Mutating an antibody Fv against a DUF302 protein

The target is a DUF302 domain-containing protein from Gammaproteobacteria.

Target sequence: MKASLKSLSDNIAQANDLFYLNNKSLDTVIGIMDKSLRKQGMQAEAISIDCVPLNKKIVFLLHDAKPDQADIAFGNKAGDINSTRQISLSELTVPVILTFMQEYFT

Starting Fv, with heavy (HC) and light (LC) chains each numbered sequentially: VH: QVQLVQSGAEVKKPGASVKVSCKAFGYTFTDYAIHWVRQAPGQGLEWVGWILPEDGGTNYAQKFQGRVTMTRDTSISTAYMELSRLRSDDTAVYYCARTADFFSILLIWGQGTMVTVSS VL: DIQMTQSPSSVSASVGDRVTIACRASESDIKFLNWYQQRPGKAPQLLIYAVFTLRSGVPSRFSGSGSGTDFTLTINSLQPEDFATYYCQQINRKPYTFGGGTKLEIK

Structure prediction before any mutation:
Amino acid sequence: MKASLKSLSDNIAQANDLFYLNNKSLDTVIGIMDKSLRKQGMQAEAISIDCVPLNKKIVFLLHDAKPDQADIAFGNKAGDINSTRQISLSELTVPVILTFMQEYFT
Amino acid sequence: QVQLVQSGAEVKKPGASVKVSCKAFGYTFTDYAIHWVRQAPGQGLEWVGWILPEDGGTNYAQKFQGRVTMTRDTSISTAYMELSRLRSDDTAVYYCARTADFFSILLIWGQGTMVTVSS
Amino acid sequence: DIQMTQSPSSVSASVGDRVTIACRASESDIKFLNWYQQRPGKAPQLLIYAVFTLRSGVPSRFSGSGSGTDFTLTINSLQPEDFATYYCQQINRKPYTFGGGTKLEIK
């Protein structure tokens, strides 16, 4: 696992724990896609936060060609995209990720 | 060996319905959306809609709304597309395709099912 | 609906040529655009996703570029196996529309 993916994964896990403290009725599932995307022929890695009861999903996409930033898609399990953000990895802190979760899942 | 295997060719008269199947192999069927795309002879690709096998949720292109129904049977890992009130311009190859883990990137395609509507 | 206009509808070129295929969206800010290759009698296959990212195993002679409304697929040093029909598809918003296709024929 790349250091950038691990660092982002750790921040997402912490944000998810904080989100759950105030939103106990909303089950969220974190998925890490490092090897599976590459097996599918993608030159990327990703982390997802799935809010299963709402059919809402946030995907943090790390392209090999853009090593210092993440593309973020706010969508659903079917792969529909409702909105997108692009942000540097250094700005993807626990409070920022928690804000994304609060804004999209609540 | 991830693959999608579709049912065989169909010949129908105008006004009839057709139901095409798409059986998934080599992955967890409920984890990925299945899209349907059609291609009339000598023509381009046209998106029909998607089904999410986990809950059966669907979304159809407006052109097909009211005539298309997508269903699935999770016990046999099979998606279905039914098109009713067939017209001659529904003659096409119908493909099912599975997405990547995210986004509507159509990664795994079935072999296609030819549906011919002739009077 | 977002309409995707491909040009040219067909092109005839020789092995070794550079070929450029254009795809134009009817709306701006397309961020997620795919390119598919379809060989005669076969299902389409993903070639490029997210405008410019090659699927693993796709030869480096293929490249994608563009932003906003205007996108291109470029094939450098055309090979015999590259003659096929190429489709763009936007996945920014439903319905996920395809371009009309570009048939590439080898002289």
């Amino acid at each position: 696992m790349k250091a950038s993916l691990k660092s982002l994964s750790d921040n997402i896990a912490q944000a998810n724990d904080l989100f759950y403290l105030n939103n106990k009725s909303l089950d969220t599932v974190i998925g890490i896609m490092d090897k599976s995307l590459r097996k599918q022929g993608m030159q990327a890695e990703a982390i997802s936060i799935d809010c299963v009861p709402l059919n809402k999903k946030i995907v943090f996409l790390l392209h090999d060609a853009k090593p210092d930033q993440a593309d973020i898609a706010f969508g659903n399990k079917a792969g529909d995209i409702n909105s997108t953000r692009q942000i540097s990895l250094s700005e993807l802190t626990v409070p920022v990720i928690l804000t994304f979760m609060q804004e999209y899942f609540t | 060996q991830v693959q999608l295997v579709q049912s065989g060719a169909e010949v129908k008269k105008p006004g009839a319905s057709v139901k095409v199947s798409c059986k998934a192999f080599g992955y967890t069927f409920t984890d990925y959306a299945i899209h349907w795309v059609r291609q009339a002879p000598g023509q381009g690709l046209e998106w029909v809609g998607w089904i999410l096998p986990e809950d059966g949720g669907t979304n159809y292109a407006q052109k097909f709304q009211g005539r298309v129904t997508m269903t699935r049977d999770t016990s046999i890992s099979t998606a279905y597309m039914e098109l009713s009130r067939l017209r001659s311009d529904d003659t096409a190859v119908y493909y099912c395709a599975r997405t990547a883990d995210f986004f509507s990137i159509l990664l795994i395609w079935g072999q296609g099912t030819m549906v011919t509507v002739s009077s | 609906d977002i309409q995707m206009t491909q040009s040219p509808s067909s092109v005839s070129a020789s092995v070794g040529d550079r070929v450029t295929i254009a795809c134009r969206a009817s709306e701006s800010d397309i961020k997620f655009l795919n390119w598919y290759q379809q060989r005669p009698g076969k299902a389409p296959q993903l070639l490029i996703y997210a405008v410019f990212t090659l699927r693993s195993g796709v030869p480096s002679r293929f490249s994608g570029s563009g932003s906003g409304t205007d996108f291109t697929l470029t094939i450098n040093s055309l090979q015999p196996e590259d003659f096929a029909t190429y489709y763009c598809q936007q996945i920014n918003r439903k319905p996920y529309t395809f371009g009309g296709g570009t048939k590439l024929e080898i002289k």

Every structure and binding outcome here is a computational prediction, and none has been measured in an assay.

Step 1, HC S104R, ranks lower than the starting design, which remains the reference, the best design so far. The mutation replaces a small hydroxyl side chain in CDR-H3 with a long, positively charged one. Neither version is placed reliably on the target, so contacts cannot explain the drop.

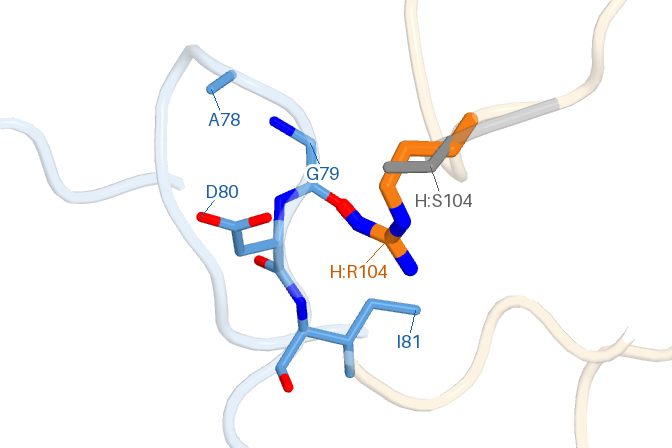
HC S104R near target A78, G79, D80 and I81, with the old side chain in gray, the new one in orange and target residues in blue. In every panel, a dashed line is a polar contact in that particular model; the text goes by what most predictions agree on, which may be fewer bonds.

Step 2 combines HC E54G + HC F102R + LC F52M and is predicted to be deleterious. CDR-H2 loses an acid, CDR-H3 trades an aromatic ring for a charge, and CDR-L2 trades another ring for flexible methionine. With the binding mode still uncertain, no single mutation can be blamed, and all three are dropped.

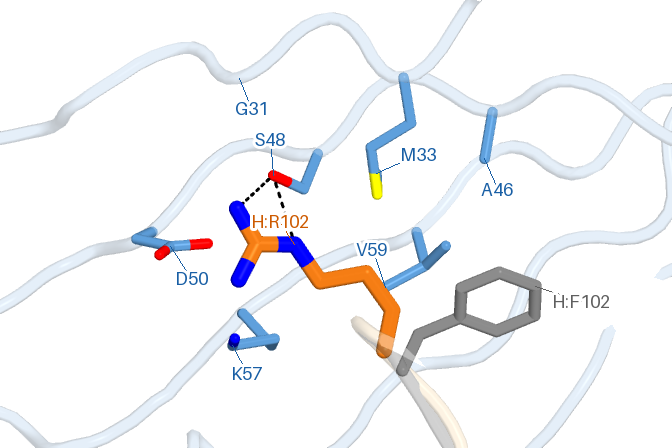
HC F102R with nearby target residues, including M33, A46, D50 and V59.

In step 3, LC K94S comes out neutral. The serine in CDR-L3 just grazes target D80, but the original lysine has no dependable placement to compare it with. Removing the charge brings no evident advantage, and the reference keeps its lysine.

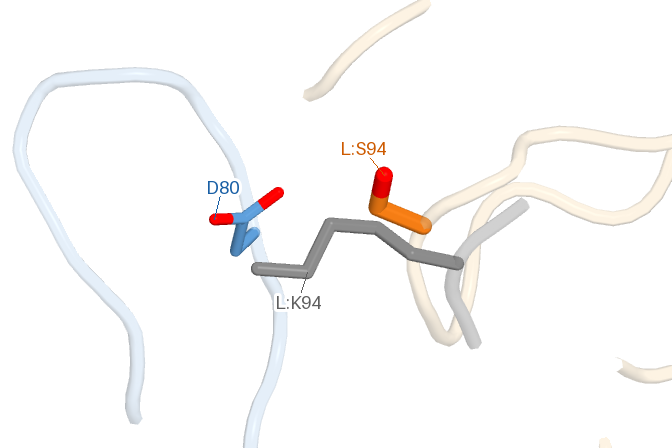
LC K94S beside target D80.

Step 4, HC W50F, ranks about level with the reference and is not kept. Phenylalanine leaves this CDR-H2 position aromatic, though it is smaller and lacks tryptophan's hydrogen-bond donor. The complex is too uncertain to say what either ring touches.

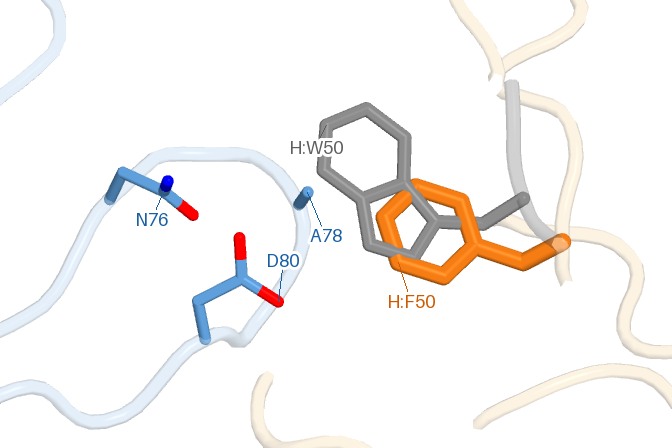
HC W50F with target N76, A78 and D80.

Step 5 tries HC T30E, which is also predicted to be neutral. A negative charge in CDR-H1 leaves the antibody's position on the target unresolved, and threonine stays.

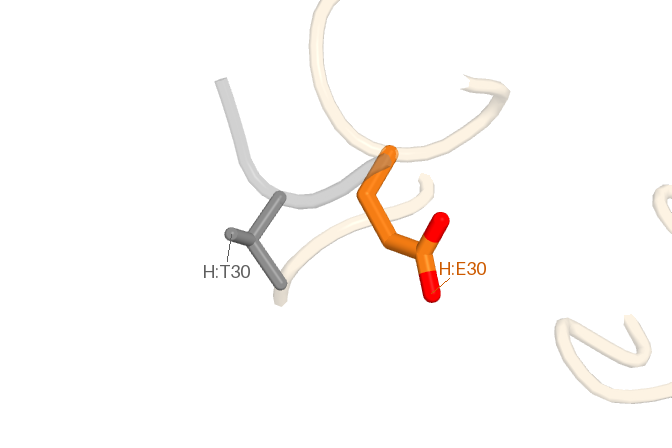
HC T30E, with no target residue close enough to be drawn.

Step 6, HC Y32R + HC S104R + LC Y49H, ranks lower and is discarded. It adds arginines to CDR-H1 and CDR-H3 and swaps a framework tyrosine for the smaller histidine. HC S104R is deleterious alone, so it may contribute here too, but there are no trustworthy contacts to show how.

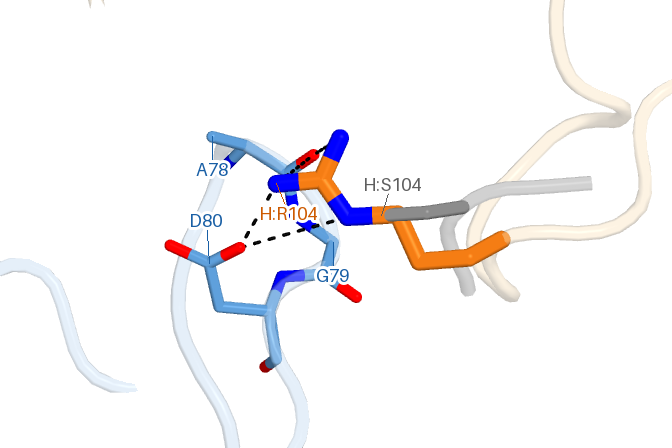
HC S104R with target A78, G79 and D80.

In step 7, HC A33I is predicted to be deleterious. A bulky, branched side chain may fit this CDR-H1 site less well than alanine's methyl group, although without a settled binding mode that is a guess. The starting design is still the reference.

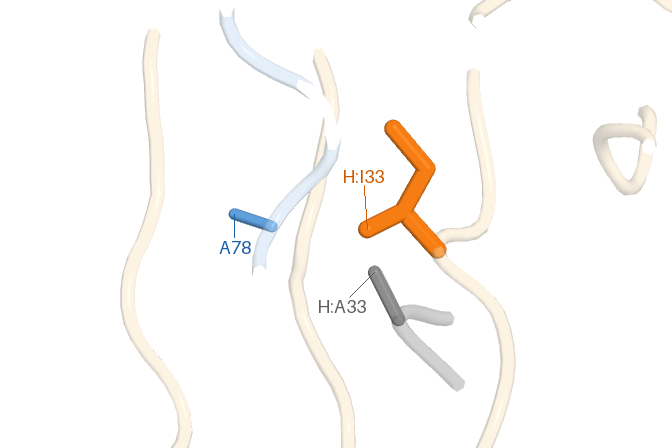
HC A33I next to target A78.

Step 8, LC N92Q, ranks higher and becomes the reference. The mutation keeps the amide in CDR-L3 and extends its reach by one methylene. Where the asparagine could not be placed with confidence, the glutamine sits lightly against target I81 and T84. The extra length may help it meet that surface, though such faint contact is only a partial explanation.

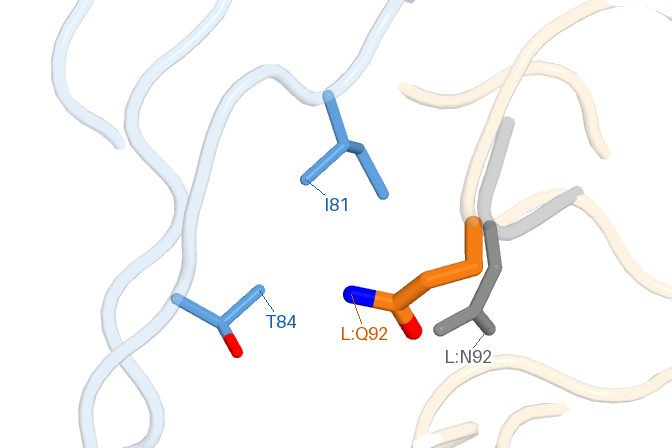
LC N92Q with target I81 and T84.

Step 9 pairs LC K31I + LC R55L and ranks far higher. In CDR-L1, LC K31 only brushes target T84, whereas isoleucine nestles against D71, T84 and Q86 on the target's strands. These residues are polar, but their side-chain carbons offer a surface that a compact hydrophobe can cover. In CDR-L2, LC R55 rests on target G41, while leucine skims the stretch from Q40 to Q43.

The surroundings shift too. HC R98 gains a hydrogen bond to target Q40, HC A100 settles against target M42, and LC Y49 moves its hydrogen bond from the backbone of target Q43 to that of M42. HC A33 loses contact with target A78. Replacing two long, charged side chains plausibly lets the Fv seat better, but their separate contributions are unknown. Both mutations carry forward.

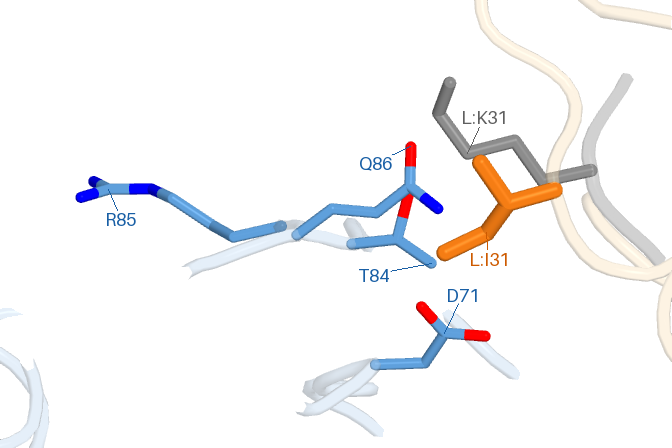
LC K31I with target D71, T84, R85 and Q86.

In step 10, HC R98T is predicted to be beneficial and joins the reference. The arginine at the base of CDR-H3 hydrogen-bonds to target Q40, while threonine makes no lasting contact. HC D101 also loses its packing against target L37 and a hydrogen bond to Q40, and HC S104 gains a backbone-to-backbone hydrogen bond with target G79. The benefit may come from a rearranged loop, since the contacts at the mutated position do not account for it.

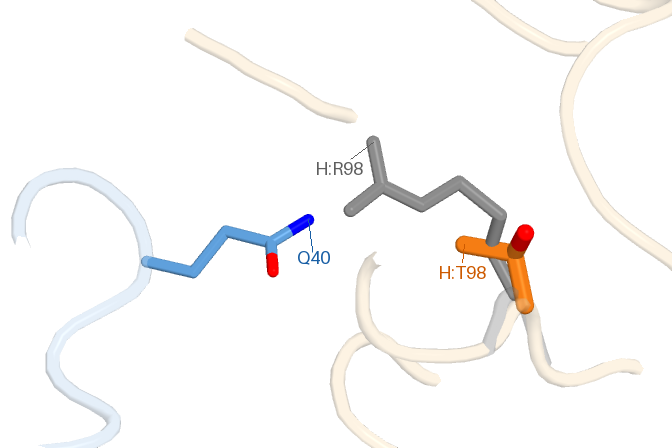
HC R98T beside target Q40.

Step 11, HC T98R + HC D101G + HC F103L, ranks higher, making this triple CDR-H3 variant the reference. The restored arginine recovers its hydrogen bond to target Q40. HC D101 lies against target M33 and hydrogen-bonds to S36 and, through its backbone, Q40; glycine keeps none of these. HC F103 contacts target V59, A73 and I81, and leucine retains only I81.

Elsewhere, the HC A100 backbone now bonds to target Q40 and HC L107 meets target M42, while HC S104 loses its bonds to target G79 and LC L55 eases off target G41. Glycine's flexibility, or the removal of a charge next to a methionine, may let the loop settle around Q40 and M42. No variant isolates those effects, and given step 10, the gain cannot be credited to the returning arginine.

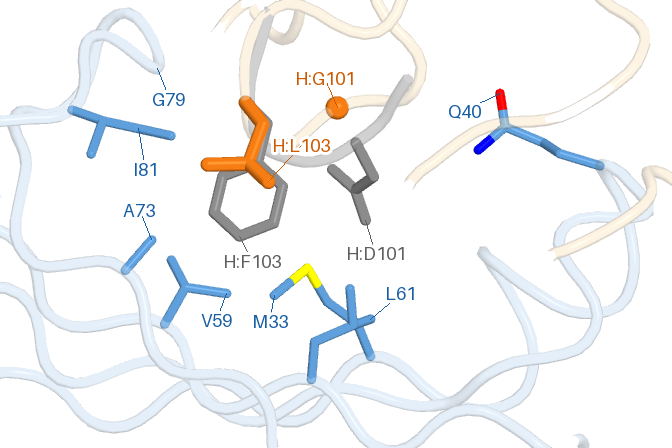
HC F103L and HC D101G with target residues including M33, Q40, V59, A73 and I81.

Step 12, LC T53Y + LC Y96K, ranks far lower. LC T53 in CDR-L2 hydrogen-bonds to target H63, and tyrosine replaces that bond with packing across H63, A65 and K66. In CDR-L3, the hydrogen bond from LC Y96 to target D80 gives way to a lysine that lies against D80 and forms a salt bridge.

These exchanges look reasonable locally, but target M42 loses its contacts with HC F102 and HC L107, along with the backbone hydrogen bond from LC Y49, which moves to target Q43. HC F102 picks up target V59 and HC S104 bonds to target G79, apparently without compensating. A looser hold on M42 is a plausible cause, and either mutation could be responsible. Neither is kept.

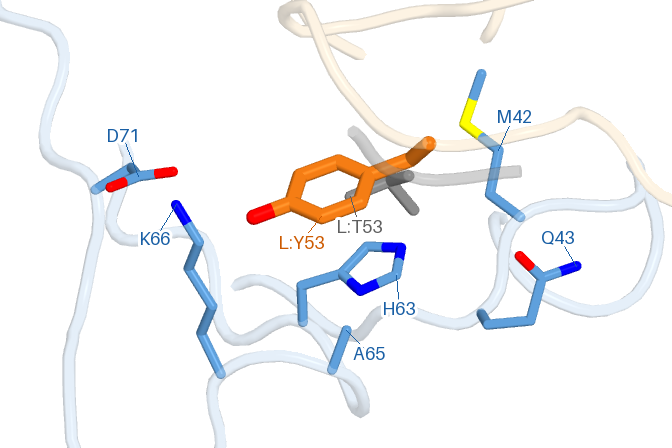
LC T53Y with target residues including M42, H63, A65 and K66.

In step 13, HC L107S is predicted to be deleterious. This CDR-H3 leucine lies against target Q40 and M42. Serine hydrogen-bonds to Q40 but gives up M42, and HC F102 again shifts from target M42 to V59. A small polar group seems a poor exchange for nonpolar cover over the methionine, so leucine stays.

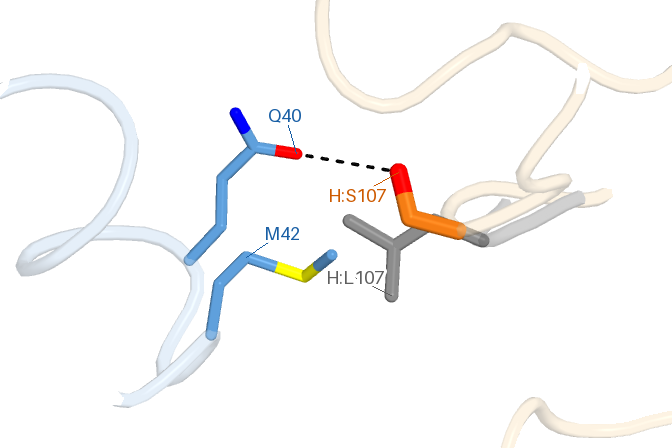
HC L107S with target Q40 and M42.

Step 14 makes HC L107I + LC L55I, and the rank is essentially unchanged. HC I107 keeps the contact with target Q40 but loses M42, while LC I55 presses against target G41 and M42, which the leucine only skims. LC F52 loses target A65, and LC S56 loses target Q43. The gains and losses may roughly cancel, with M42 still covered by a nonpolar side chain. The reference retains both leucines.

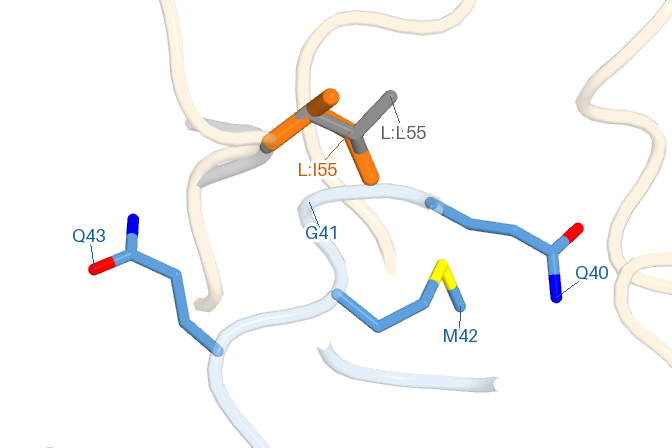
LC L55I with target Q40, G41, M42 and Q43.

Step 15, HC A100T + LC F32K + LC F52E, is predicted to be strongly deleterious and is set aside. The CDR-H3 threonine still touches target M42 but lacks alanine's backbone hydrogen bond to Q40. In CDR-L1, LC F32 spans target A73, I81 and T84, whereas lysine reaches only I81. In CDR-L2, LC F52 covers target H63, A65 and K66, and glutamate finds no stable partner despite that lysine.

HC F102, I105 and L107 all come away from target M42, while contacts appear with target V59, A78 and G79. Replacing broad rings with charges probably costs useful packing, though the threonine may share the blame.

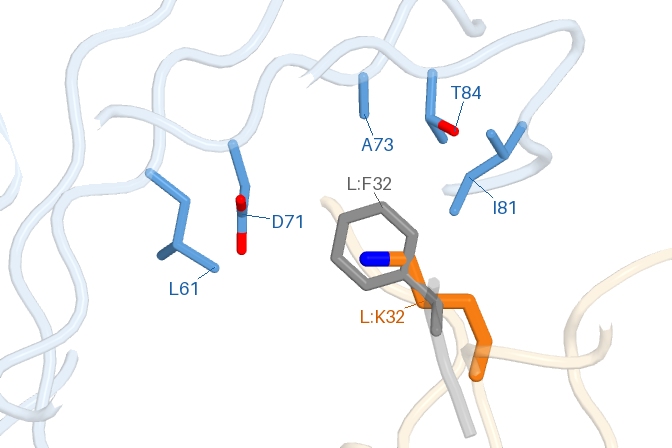
LC F32K with target L61, D71, A73, I81 and T84.

The best design overall is the reference from step 11, which ranks far higher than the start and has a confidently predicted interface. It carries HC D101G + HC F103L + LC K31I + LC R55L + LC N92Q, with HC R98 back as it began.

Final sequence: VH: QVQLVQSGAEVKKPGASVKVSCKAFGYTFTDYAIHWVRQAPGQGLEWVGWILPEDGGTNYAQKFQGRVTMTRDTSISTAYMELSRLRSDDTAVYYCARTAGFLSILLIWGQGTMVTVSS VL: DIQMTQSPSSVSASVGDRVTIACRASESDIIFLNWYQQRPGKAPQLLIYAVFTLLSGVPSRFSGSGSGTDFTLTINSLQPEDFATYYCQQIQRKPYTFGGGTKLEIK

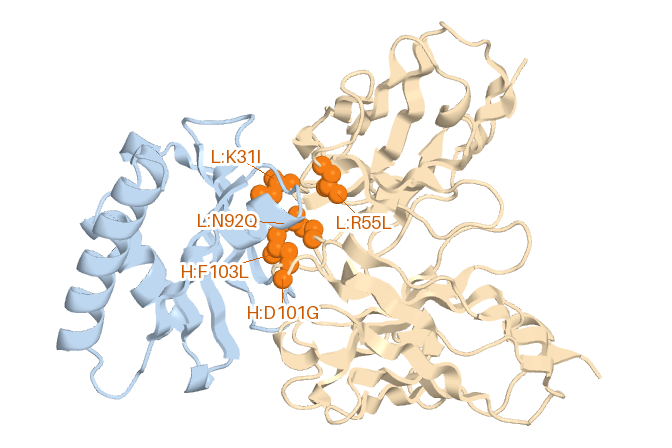
The final complex, with the target in pale blue, the binder in pale orange and side chains that differ from the start as orange spheres.

The predictions favor a binder that surrounds target M42 with nonpolar side chains. HC A100, F102, I105 and L107 do this together with LC Y49, and HC F102 extends to target L37 and L61. Hydrogen bonds border the patch: HC R98 and the HC A100 backbone engage target Q40, LC Y49, L54 and S56 hold the target's G41 to Q43 loop, and the small LC T53 bonds to target H63. The arginine appears dispensable in at least one background.

Across the target's strands and adjoining loops, the favored side chains are aliphatic at LC 31 and HC 103, aromatic at LC 32 and LC 52, and glutamine at LC 92, which hydrogen-bonds to target T84 in the final model. Leucine or isoleucine suits LC 55, and the best design has glycine at HC 101. Most of these preferences rest on combined mutations.

Charge pairing gathers at the target's K77 to D80 loop. HC E54 and D55 form salt bridges with K77, HC L52 lies against K77 and A78, and D80 takes hydrogen bonds from HC W50 and LC Y96 plus a salt bridge from LC K94. How much each matters is uncertain, since LC K94S and HC W50F are neutral in the starting design.

The predictions disfavor serine at HC 107 and, in the starting design, arginine at HC 104 or isoleucine at HC 33. They also disfavor combinations that replace interface aromatics with charged residues. A new hydrogen bond or salt bridge is not expected to improve binding if it comes at the cost of packing around target M42.